The target is a BrnT family toxin from bacteria, possibly one domain of a longer protein, and the binder is a nanobody. Both chains are numbered sequentially from the first residue shown.

Target sequence: MKEIIFEWDENKNQLNKVKHRIDFEEAKTVFYDDDAILFDDPDHSLEEERFLILGITEHDKLCIVSHCYRGEDNIIRIISARKATKNETKTYIRFAGGGRL

Starting design: QVQLVETGGGLVQAGGSLRLSCAASGRTSSISIIAWFRQAPGTEREFVALINRRGFTLYADSVKGRFVISRDNDKNMAYLQMNSLKSEDTAIYYCGAPTKPYYDSSGNQTADHYWGQGTQVTVSS

Backbone model:
Amino acid sequence: MKEIIFEWDENKNQLNKVKHRIDFEEAKTVFYDDDAILFDDPDHSLEEERFLILGITEHDKLCIVSHCYRGEDNIIRIISARKATKNETKTYIRFAGGGRL
Amino acid sequence: QVQLVETGGGLVQAGGSLRLSCAASGRTSSISIIAWFRQAPGTEREFVALINRRGFTLYADSVKGRFVISRDNDKNMAYLQMNSLKSEDTAIYYCGAPTKPYYDSSGNQTADHYWGQGTQVTVSS
Repeated sequence: MKEIIFEWDENKNQLNKVKHRIDFEEAKTVFYDDDAILFDDPDHSLEEERFLILGITEHDKLCIVSHCYRGEDNIIRIISARKATKNETKTYIRFAGGGRL
Repeated sequence: QVQLVETGGGLVQAGGSLRLSCAASGRTSSISIIAWFRQAPGTEREFVALINRRGFTLYADSVKGRFVISRDNDKNMAYLQMNSLKSEDTAIYYCGAPTKPYYDSSGNQTADHYWGQGTQVTVSS
């Protein structure tokens, strides 16, 4: 019913592109990875809950994308994106074998 | 609704090569990742390699540089080319395909898996 909308701060996008060589236009494509793994972060103390999604971008990079939901959960705000660590890569691999996070 | 069948296993001398095949049938349009795992007696099933629909690959450190995974989407096939085989590569090799992740009744994110029957690879010295 509701269309999914992506948004972000353009200044943060440019900083992320310089720092991590990943812009948020690429990062949003992780949300279309059928095998992407979503995590919540219960330690966040901000007004909005933040989530991490681990998945493959359109440029074949395994990435972690930090985001939050707005509206009636139909707006995804991208906060940051980076390449997966070795441990995060192991998580993606374990899930590929079927299992629980 | 997806069936996976492994072929190509056998007995090979150390340093030799084998090529495993994984044939997928049924509702293959739902398959994104095809992965190879292996299991030797008395051990846990171990990740070997994976390839997704877009051709992105990941390898276990123990096989990196020796094994090459590939796929042919037109034939619904995935292949594992195994070179420079060692005795520790001896195992039953399984191809598998995870389902799309979902949340179970306890709220945990999980996925189920389709597995083949396995094919034995034995590396002798």

The poses and the rankings alike are computed from models of the two proteins together; nothing here is measured, and whether any of these designs really binds is unknown.

In its modeled pose, the starting design leans on the target with all three CDRs and part of its framework. In CDR1, binder Ser32 hydrogen-bonds to target Asp35, and Ile33 rests on Asp35, Tyr92 and Ala96. In CDR2, Phe56 covers target Ile56 and Asp60, while Leu58 meets Ile93. CDR3 supplies a salt bridge from Asp104 to target Arg100, contacts from Gln109 to Ile37, Leu38 and Leu101, and His113 beside the glycine-rich stretch after Ala96. Framework residues Phe37, Phe47 and Trp115 add aromatic surface. This is the first working design.

### L50Q

The swap L50Q, in CDR2, is inferior by the score, so the working design stays as it is. Leu50 sits at the edge of contact with target Ile93 and Ala96. With Gln50 the model finds no placement it can trust. A likely reason is that a polar side chain suits these nonpolar neighbors less well than leucine.

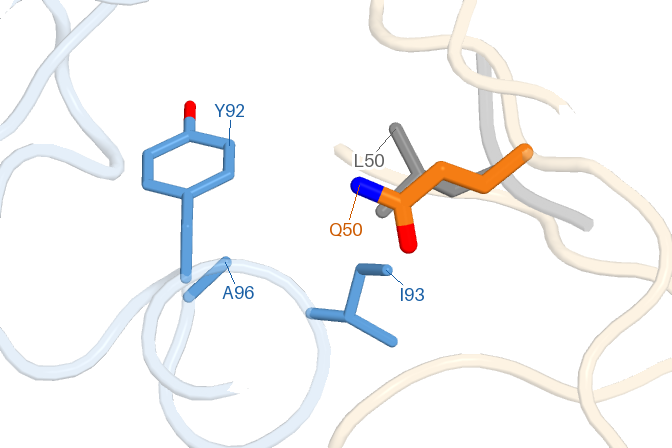
Close-up of L50Q, with the old side chain in gray, the new one in orange and target residues Tyr92, Ile93 and Ala96 in blue. Dashes in these pictures mark polar contacts in a single prediction; a bond that most other predictions lack is treated as absent in the text.

### N52R and F56Y

This design makes two CDR2 swaps, N52R and F56Y. It is inferior by the score and is not carried forward. Asn52 lies near target Ile56, and Phe56 covers Ile56 and Asp60; neither replacement gets a reliable pose. Tyrosine keeps the aromatic ring and adds a hydroxyl, while arginine adds bulk and charge. The pair does not show which change matters.

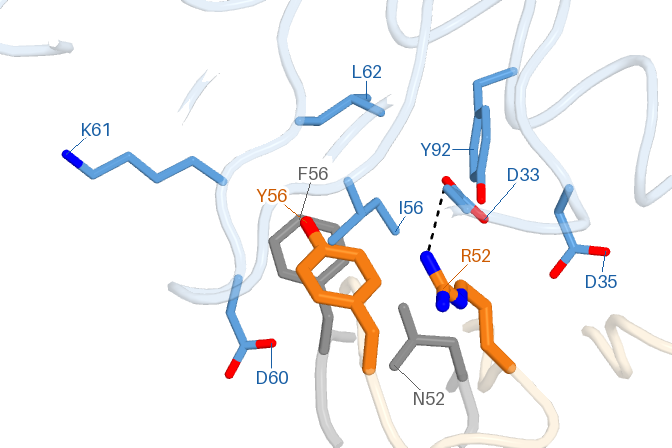
Close-up of N52R and F56Y, with target residues including Asp33, Asp35, Ile56, Asp60 and Tyr92.

### N108S and Q109L

Here two neighboring CDR3 residues change, N108S and Q109L. By the score the result is level with the working design, which is kept. Asn108 rests on target Arg100, but the smaller Ser108 only comes near it. Gln109 gives up its side-chain hydrogen bond to the backbone of Leu38 and its contacts with Ile37 and Leu38; Leu109 instead meets Phe95 and Leu101. New nonpolar contact may offset the lost polar one.

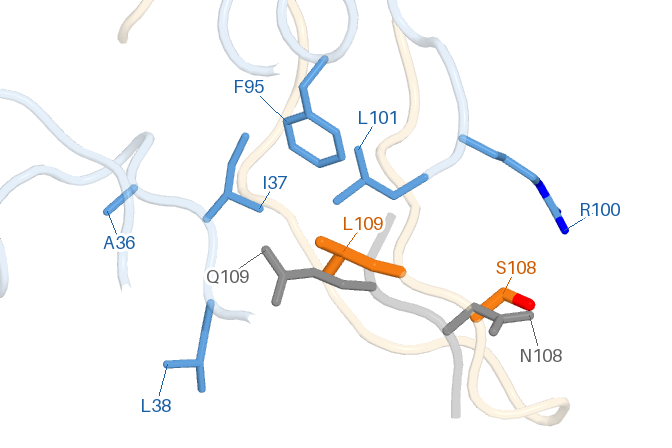
Close-up of N108S and Q109L, with target residues including Ile37, Leu38, Phe95, Arg100 and Leu101.

### H113D

The swap H113D, late in CDR3, is inferior by the score, and the working design stands. His113 uses its side chain to hydrogen-bond to the backbone of target Ala96 and Gly98, and it also touches Gly97 and Gly98. Asp113 has no dependable modeled position. The shorter, negatively charged side chain probably cannot stand in for histidine here.

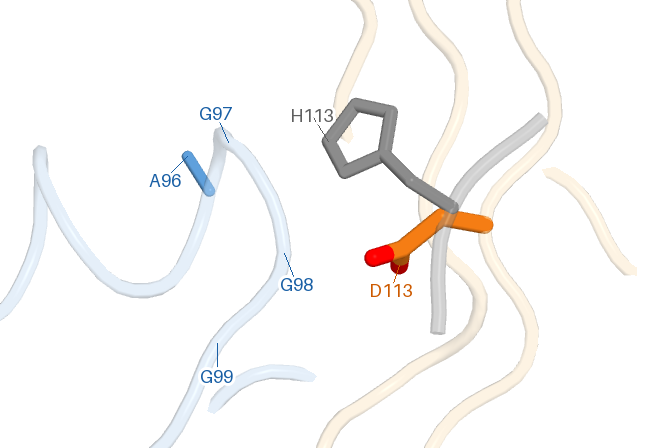
Close-up of H113D, the variant laid onto the earlier design's pose, with target residues Ala96, Gly97, Gly98 and Gly99.

### R54H and A111D

This design combines R54H in CDR2 with A111D in CDR3. It is inferior by the score and is dropped. Arg54 has no lasting target contact at this stage, whereas Ala111 sits against target Phe95. The model is unsure where the changed binder goes. Placing a charge beside an aromatic ring is a plausible cost, but the pair alone cannot assign the blame.

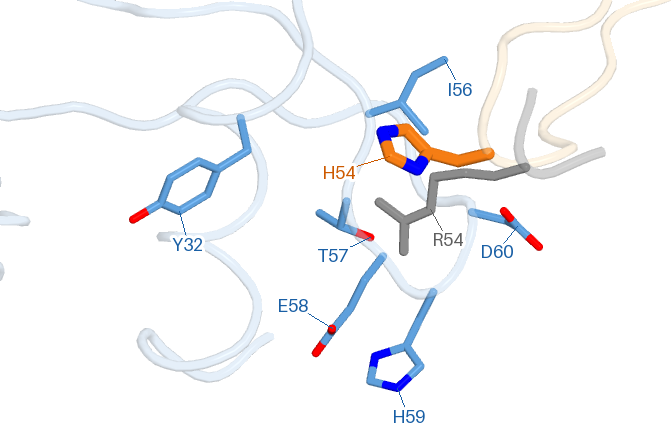
Close-up of R54H, with target residues including Tyr32, Ile56, Glu58 and Asp60.

### L58F and D112G

The swaps are L58F in CDR2 and D112G in CDR3. Together they are inferior by the score, leaving the working design unchanged. Leu58 rests on target Ile93, while Asp112 has no steady contact to lose. The new pose is not reliable. Phenylalanine is still nonpolar but larger, so size may be the difficulty, though the effect of D112G is not separated.

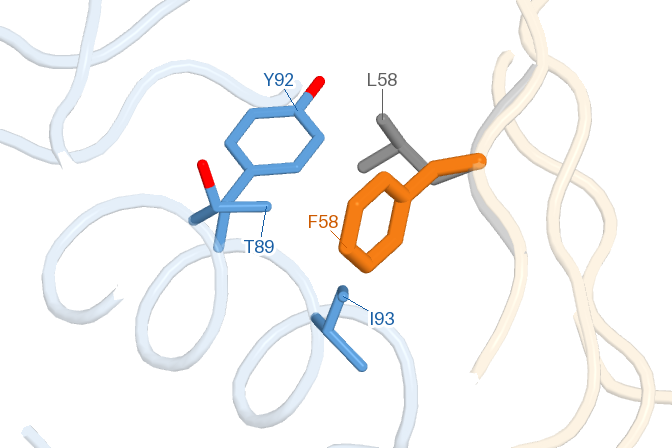
Close-up of L58F, the variant laid onto the earlier design's pose, with target residues Thr89, Tyr92 and Ile93.

### A111D

Now A111D is tried alone. It is inferior by the score, and the working design remains. Ala111 again starts against target Phe95, and Asp111 again leaves the model without a trustworthy pose. This single swap is therefore enough to hurt the prediction without R54H. A small nonpolar residue seems to suit this place better than a charged one.

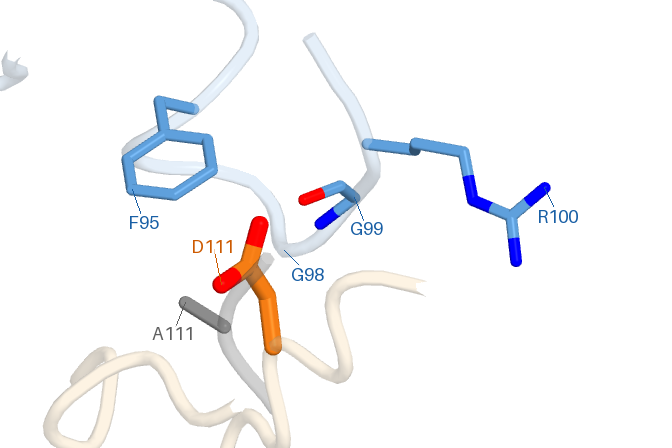
Close-up of A111D, the variant laid onto the earlier design's pose, with target residues Phe95, Gly98, Gly99 and Arg100.

### Y103F

The CDR3 swap Y103F is superior by the score and becomes part of the working design. Its direct contact hardly explains why: both Tyr103 and Phe103 merely come close to target Leu38. Elsewhere, binder Thr110 gains contact with Arg100, while His113 loses its hydrogen bond to the backbone of Gly98. The benefit of removing the hydroxyl is left without a clear cause.

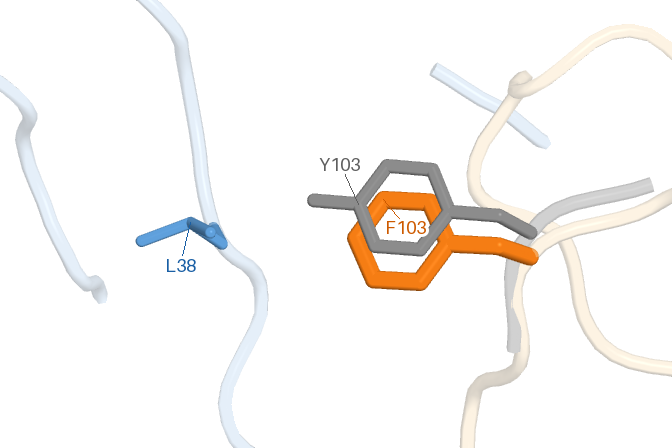
Close-up of Y103F, with target residue Leu38.

### F56R

The CDR2 swap F56R is superior by the score and joins Y103F in the working design. Phe56 rests on target Ile56 and Asp60. Arg56 instead uses its side chain to hydrogen-bond to the backbone of Thr29 and Ile56, and also contacts Thr57 and Glu58. The pose shifts: Leu50 now meets Tyr92, Asn52 hydrogen-bonds to Asp33, and Arg54 reaches the backbone of Tyr32, while Pro101 and Gln109 lose contacts. A long, positively charged side chain plausibly fits this polar, partly acidic area.

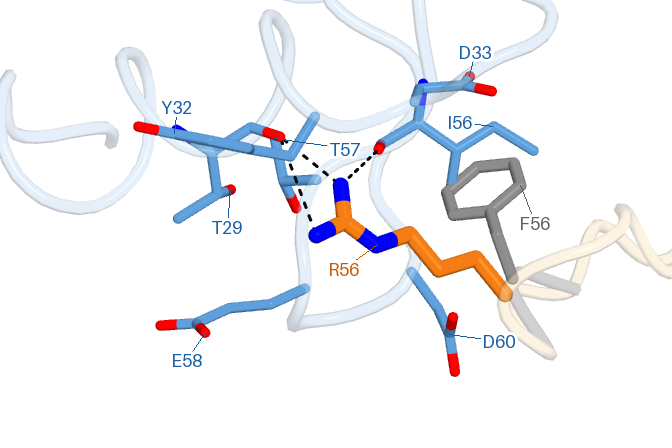
Close-up of F56R, the old binder laid onto the new pose, with target residues including Thr29, Ile56, Thr57, Glu58 and Asp60.

### K100V and T110V

Two CDR3 swaps come together, K100V and T110V. The design is far superior by the score, and both enter the working design. Residue 100 has no steady target contact before or after. Thr110 only grazes target Arg94 and Phe95, whereas Val110 rests on Phe95 and Ala96, a nonpolar match that may help. The pose also moves, bringing framework Phe37 onto Phe95 and framework Arg45 and Glu46 onto Arg100. The separate share of each swap is unknown.

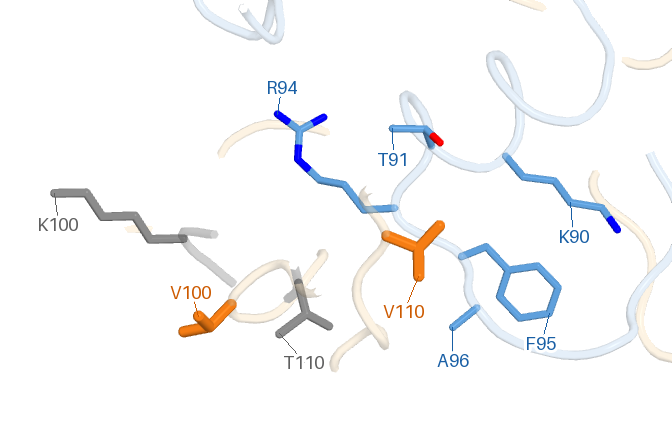
Close-up of K100V and T110V, the old binder laid onto the new pose, with target residues Lys90, Thr91, Arg94, Phe95 and Ala96.

### I33P and A111G

This design pairs I33P in CDR1 with A111G in CDR3. It is far inferior by the score and is set aside. Ile33 touches target Asp35 and Tyr92; Pro33 touches Asp35 and Ala96. The larger change is at 111, where alanine's backbone hydrogen bonds with the backbone of Arg94, Phe95 and Ala96 disappear with glycine. The framework contacts with Phe95 and Arg100 go too. Losing that backbone pairing is a likely cost, but the two swaps are not separated.

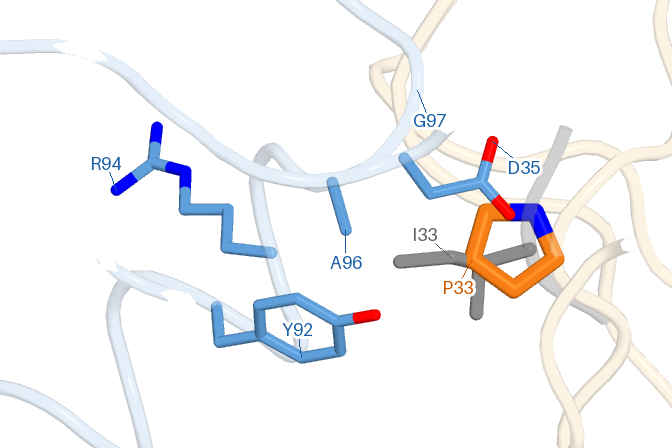
Close-up of I33P, with target residues Asp35, Tyr92, Arg94, Ala96 and Gly97.

### N52H

The CDR2 swap N52H is far inferior by the score, so the working design holds. Asn52 now hydrogen-bonds to target Asp33 and Tyr92 and rests on Asp35. His52 yields no pose worth relying on. Histidine is polar too, so polarity alone is not enough; its larger ring may simply fit less well.

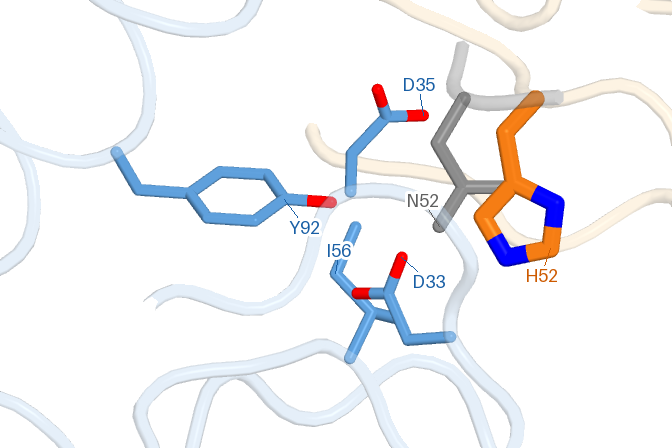
Close-up of N52H, with target residues Asp33, Asp35, Ile56 and Tyr92.

### L58P

The CDR2 swap L58P is far inferior by the score and is not kept. Leu58 lies against target Ile56 and Leu62, but Pro58 keeps only Ile56. The pose shifts, and framework Phe37, Arg45 and Glu46 lose their contacts with Phe95 and Arg100, despite small gains from Ile33 and Asn52. Proline's smaller nonpolar side chain probably fills this place less fully.

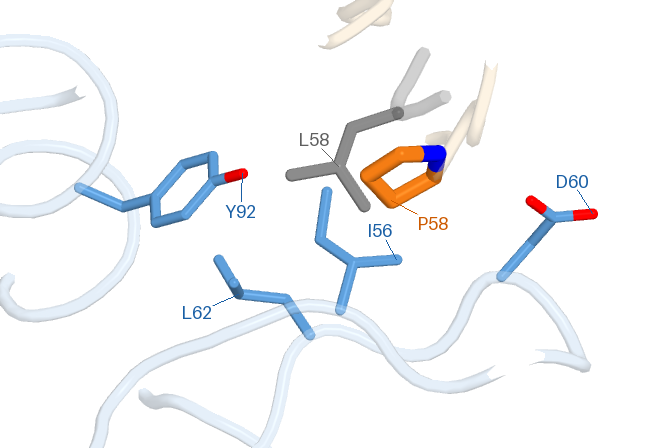
Close-up of L58P, with target residues Ile56, Asp60, Leu62 and Tyr92.

### S32Y and N108L

The swaps are S32Y in CDR1 and N108L in CDR3. Together they are inferior by the score, and the working design continues. Both Ser32 and Tyr32 stay only at the fringe of target Asp35. Asn108 rests on target Asn87, a contact Leu108 loses. Exchanging a polar residue for a nonpolar one beside asparagine may explain part of the drop, though S32Y could contribute.

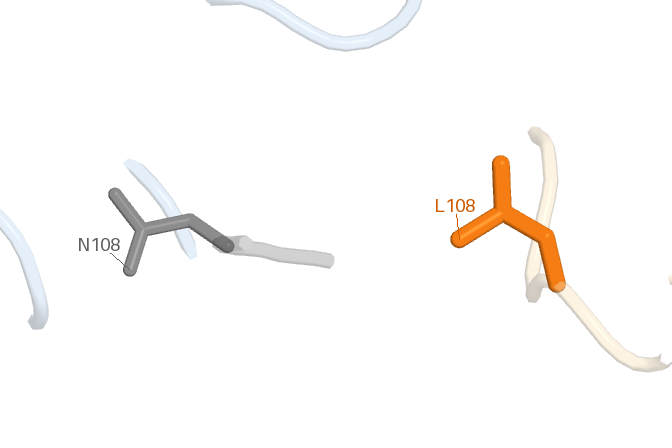
Close-up of N108L, the old binder laid onto the new pose, with no target residue close enough to be drawn.

### R56F and Q109L

This design combines R56F in CDR2 with Q109L in CDR3. It is far inferior by the score and goes no further. Arg56 holds the backbone of target Thr29 and Ile56 through its side chain, while Gln109 hydrogen-bonds to Thr91 through its own backbone. Neither replacement has a settled pose. Phenylalanine cannot supply arginine's charge or side-chain hydrogen bonds, a plausible loss, but Q109L clouds the comparison.

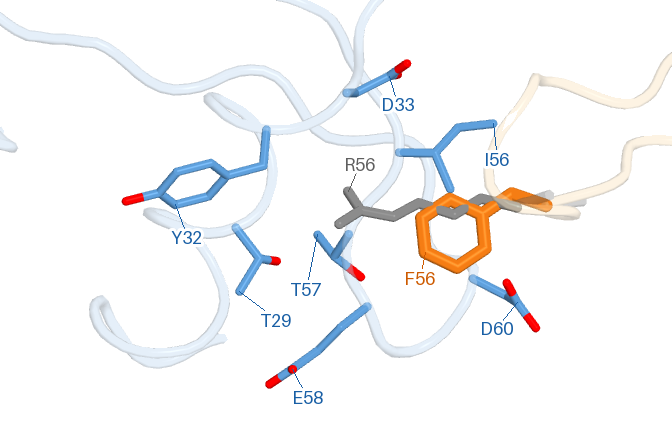
Close-up of R56F, with target residues including Thr29, Ile56, Thr57, Glu58 and Asp60.

### Q109N

The CDR3 swap Q109N is on a par with the working design by the score, and so is not adopted. Gln109's backbone hydrogen bond to target Thr91 is lost, and Asn109 is left only close by. Since the ranking hardly moves, that bond seems to matter little in this prediction. Asparagine keeps the same polar group on a shorter side chain, which may be why it is tolerated.

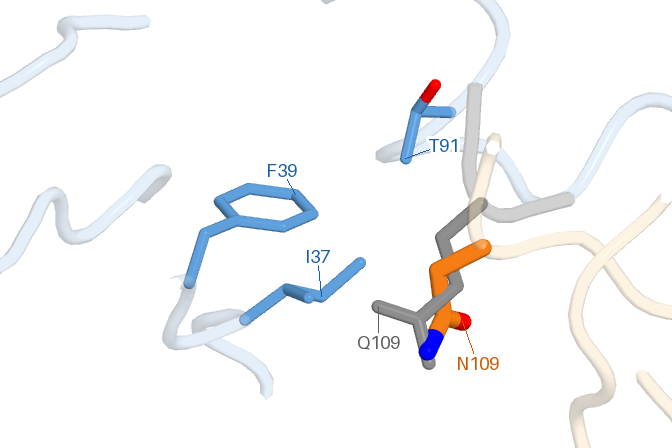
Close-up of Q109N, with target residues Ile37, Phe39 and Thr91.

### T57N

The CDR2 swap T57N is far inferior by the score, and the working design stays. Thr57 bonds to target Asp60 through both its backbone and its side chain; Asn57 keeps only the backbone bond. The pose shifts, and the framework contacts of Phe37, Arg45 and Glu46 disappear, although Ser32, Leu58 and Pro101 gain some. The missing side-chain bond is a reasonable part of the explanation.

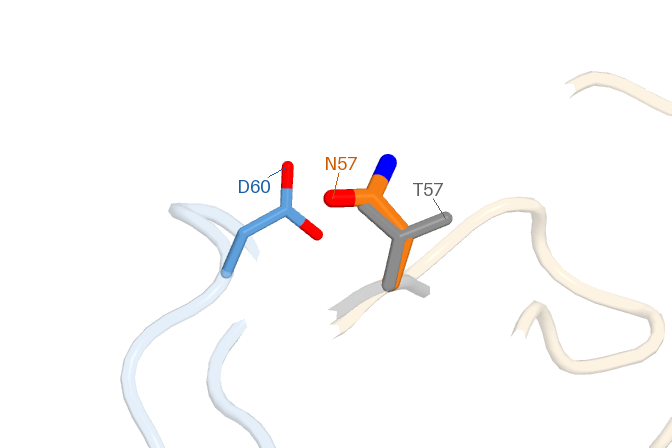
Close-up of T57N, with target residue Asp60.

### R56D

The CDR2 swap R56D is far inferior by the score and is rejected. Arg56's side-chain hydrogen bonds to the backbone of target Thr29 and Ile56 vanish. Asp56 still touches Ile56 but brings a negative charge close to Asp33 and Asp60, where repulsion is the likely problem. Arg54 picks up new contacts with Thr29, Asp33 and Ile56, yet Arg45 and Glu46 lose theirs with Arg100.

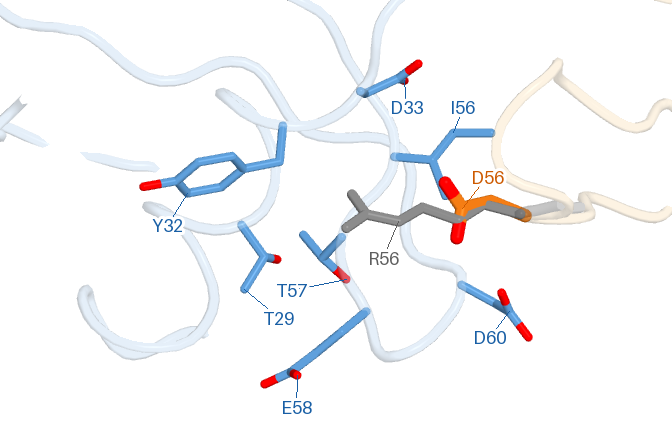
Close-up of R56D, with target residues including Thr29, Asp33, Ile56, Glu58 and Asp60.

### The best design and what the target wants

The best design carries Y103F, F56R, K100V and T110V, and is far superior to the starting design by the score.

Final design: QVQLVETGGGLVQAGGSLRLSCAASGRTSSISIIAWFRQAPGTEREFVALINRRGRTLYADSVKGRFVISRDNDKNMAYLQMNSLKSEDTAIYYCGAPTVPYFDSSGNQVADHYWGQGTQVTVSS

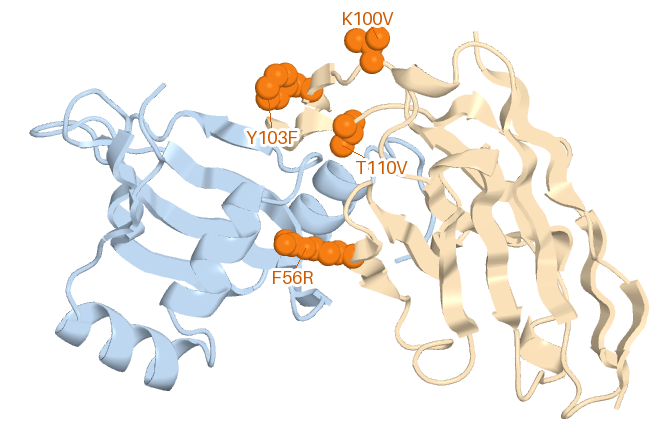
The whole final complex, with the target in pale blue, the binder in pale orange and the side chains that differ from the start as orange spheres.

The predictions favor a CDR2 that meets the target's acidic and polar surface with matching chemistry. Position 56 favors arginine, which reaches the backbone of target Thr29 and Ile56; aspartate fares far worse there, and the aromatic alternatives also do poorly, though always alongside another swap. Asn52 and Thr57 are best kept for their polar contacts with Asp33, Tyr92 and Asp60. Leu50 and Leu58 are best left as leucine, facing the nonpolar parts of Tyr92, Ile93, Ile56 and Leu62.

In CDR3, the predictions favor a small residue at 111: alanine pairs backbone to backbone with target Arg94, Phe95 and Ala96, and aspartate is harmful even alone. Glycine looks poor too, but was tried only with I33P. Valine at 110 suits Phe95 and Ala96, though its gain is shared with K100V. Histidine at 113 is preferred to aspartate, and phenylalanine at 103 to tyrosine, for reasons the contacts leave open. Position 109 is more forgiving: asparagine changes little.

Finally, the predictions favor keeping the pose that sets framework Phe37 against Phe95, and Arg45 and Glu46 against Arg100. Several of the weakest designs lose some or all of these contacts. The main things to avoid are a negative charge near Asp33 and Asp60, a charged side chain against Phe95, and swaps that cost CDR2 its close fit.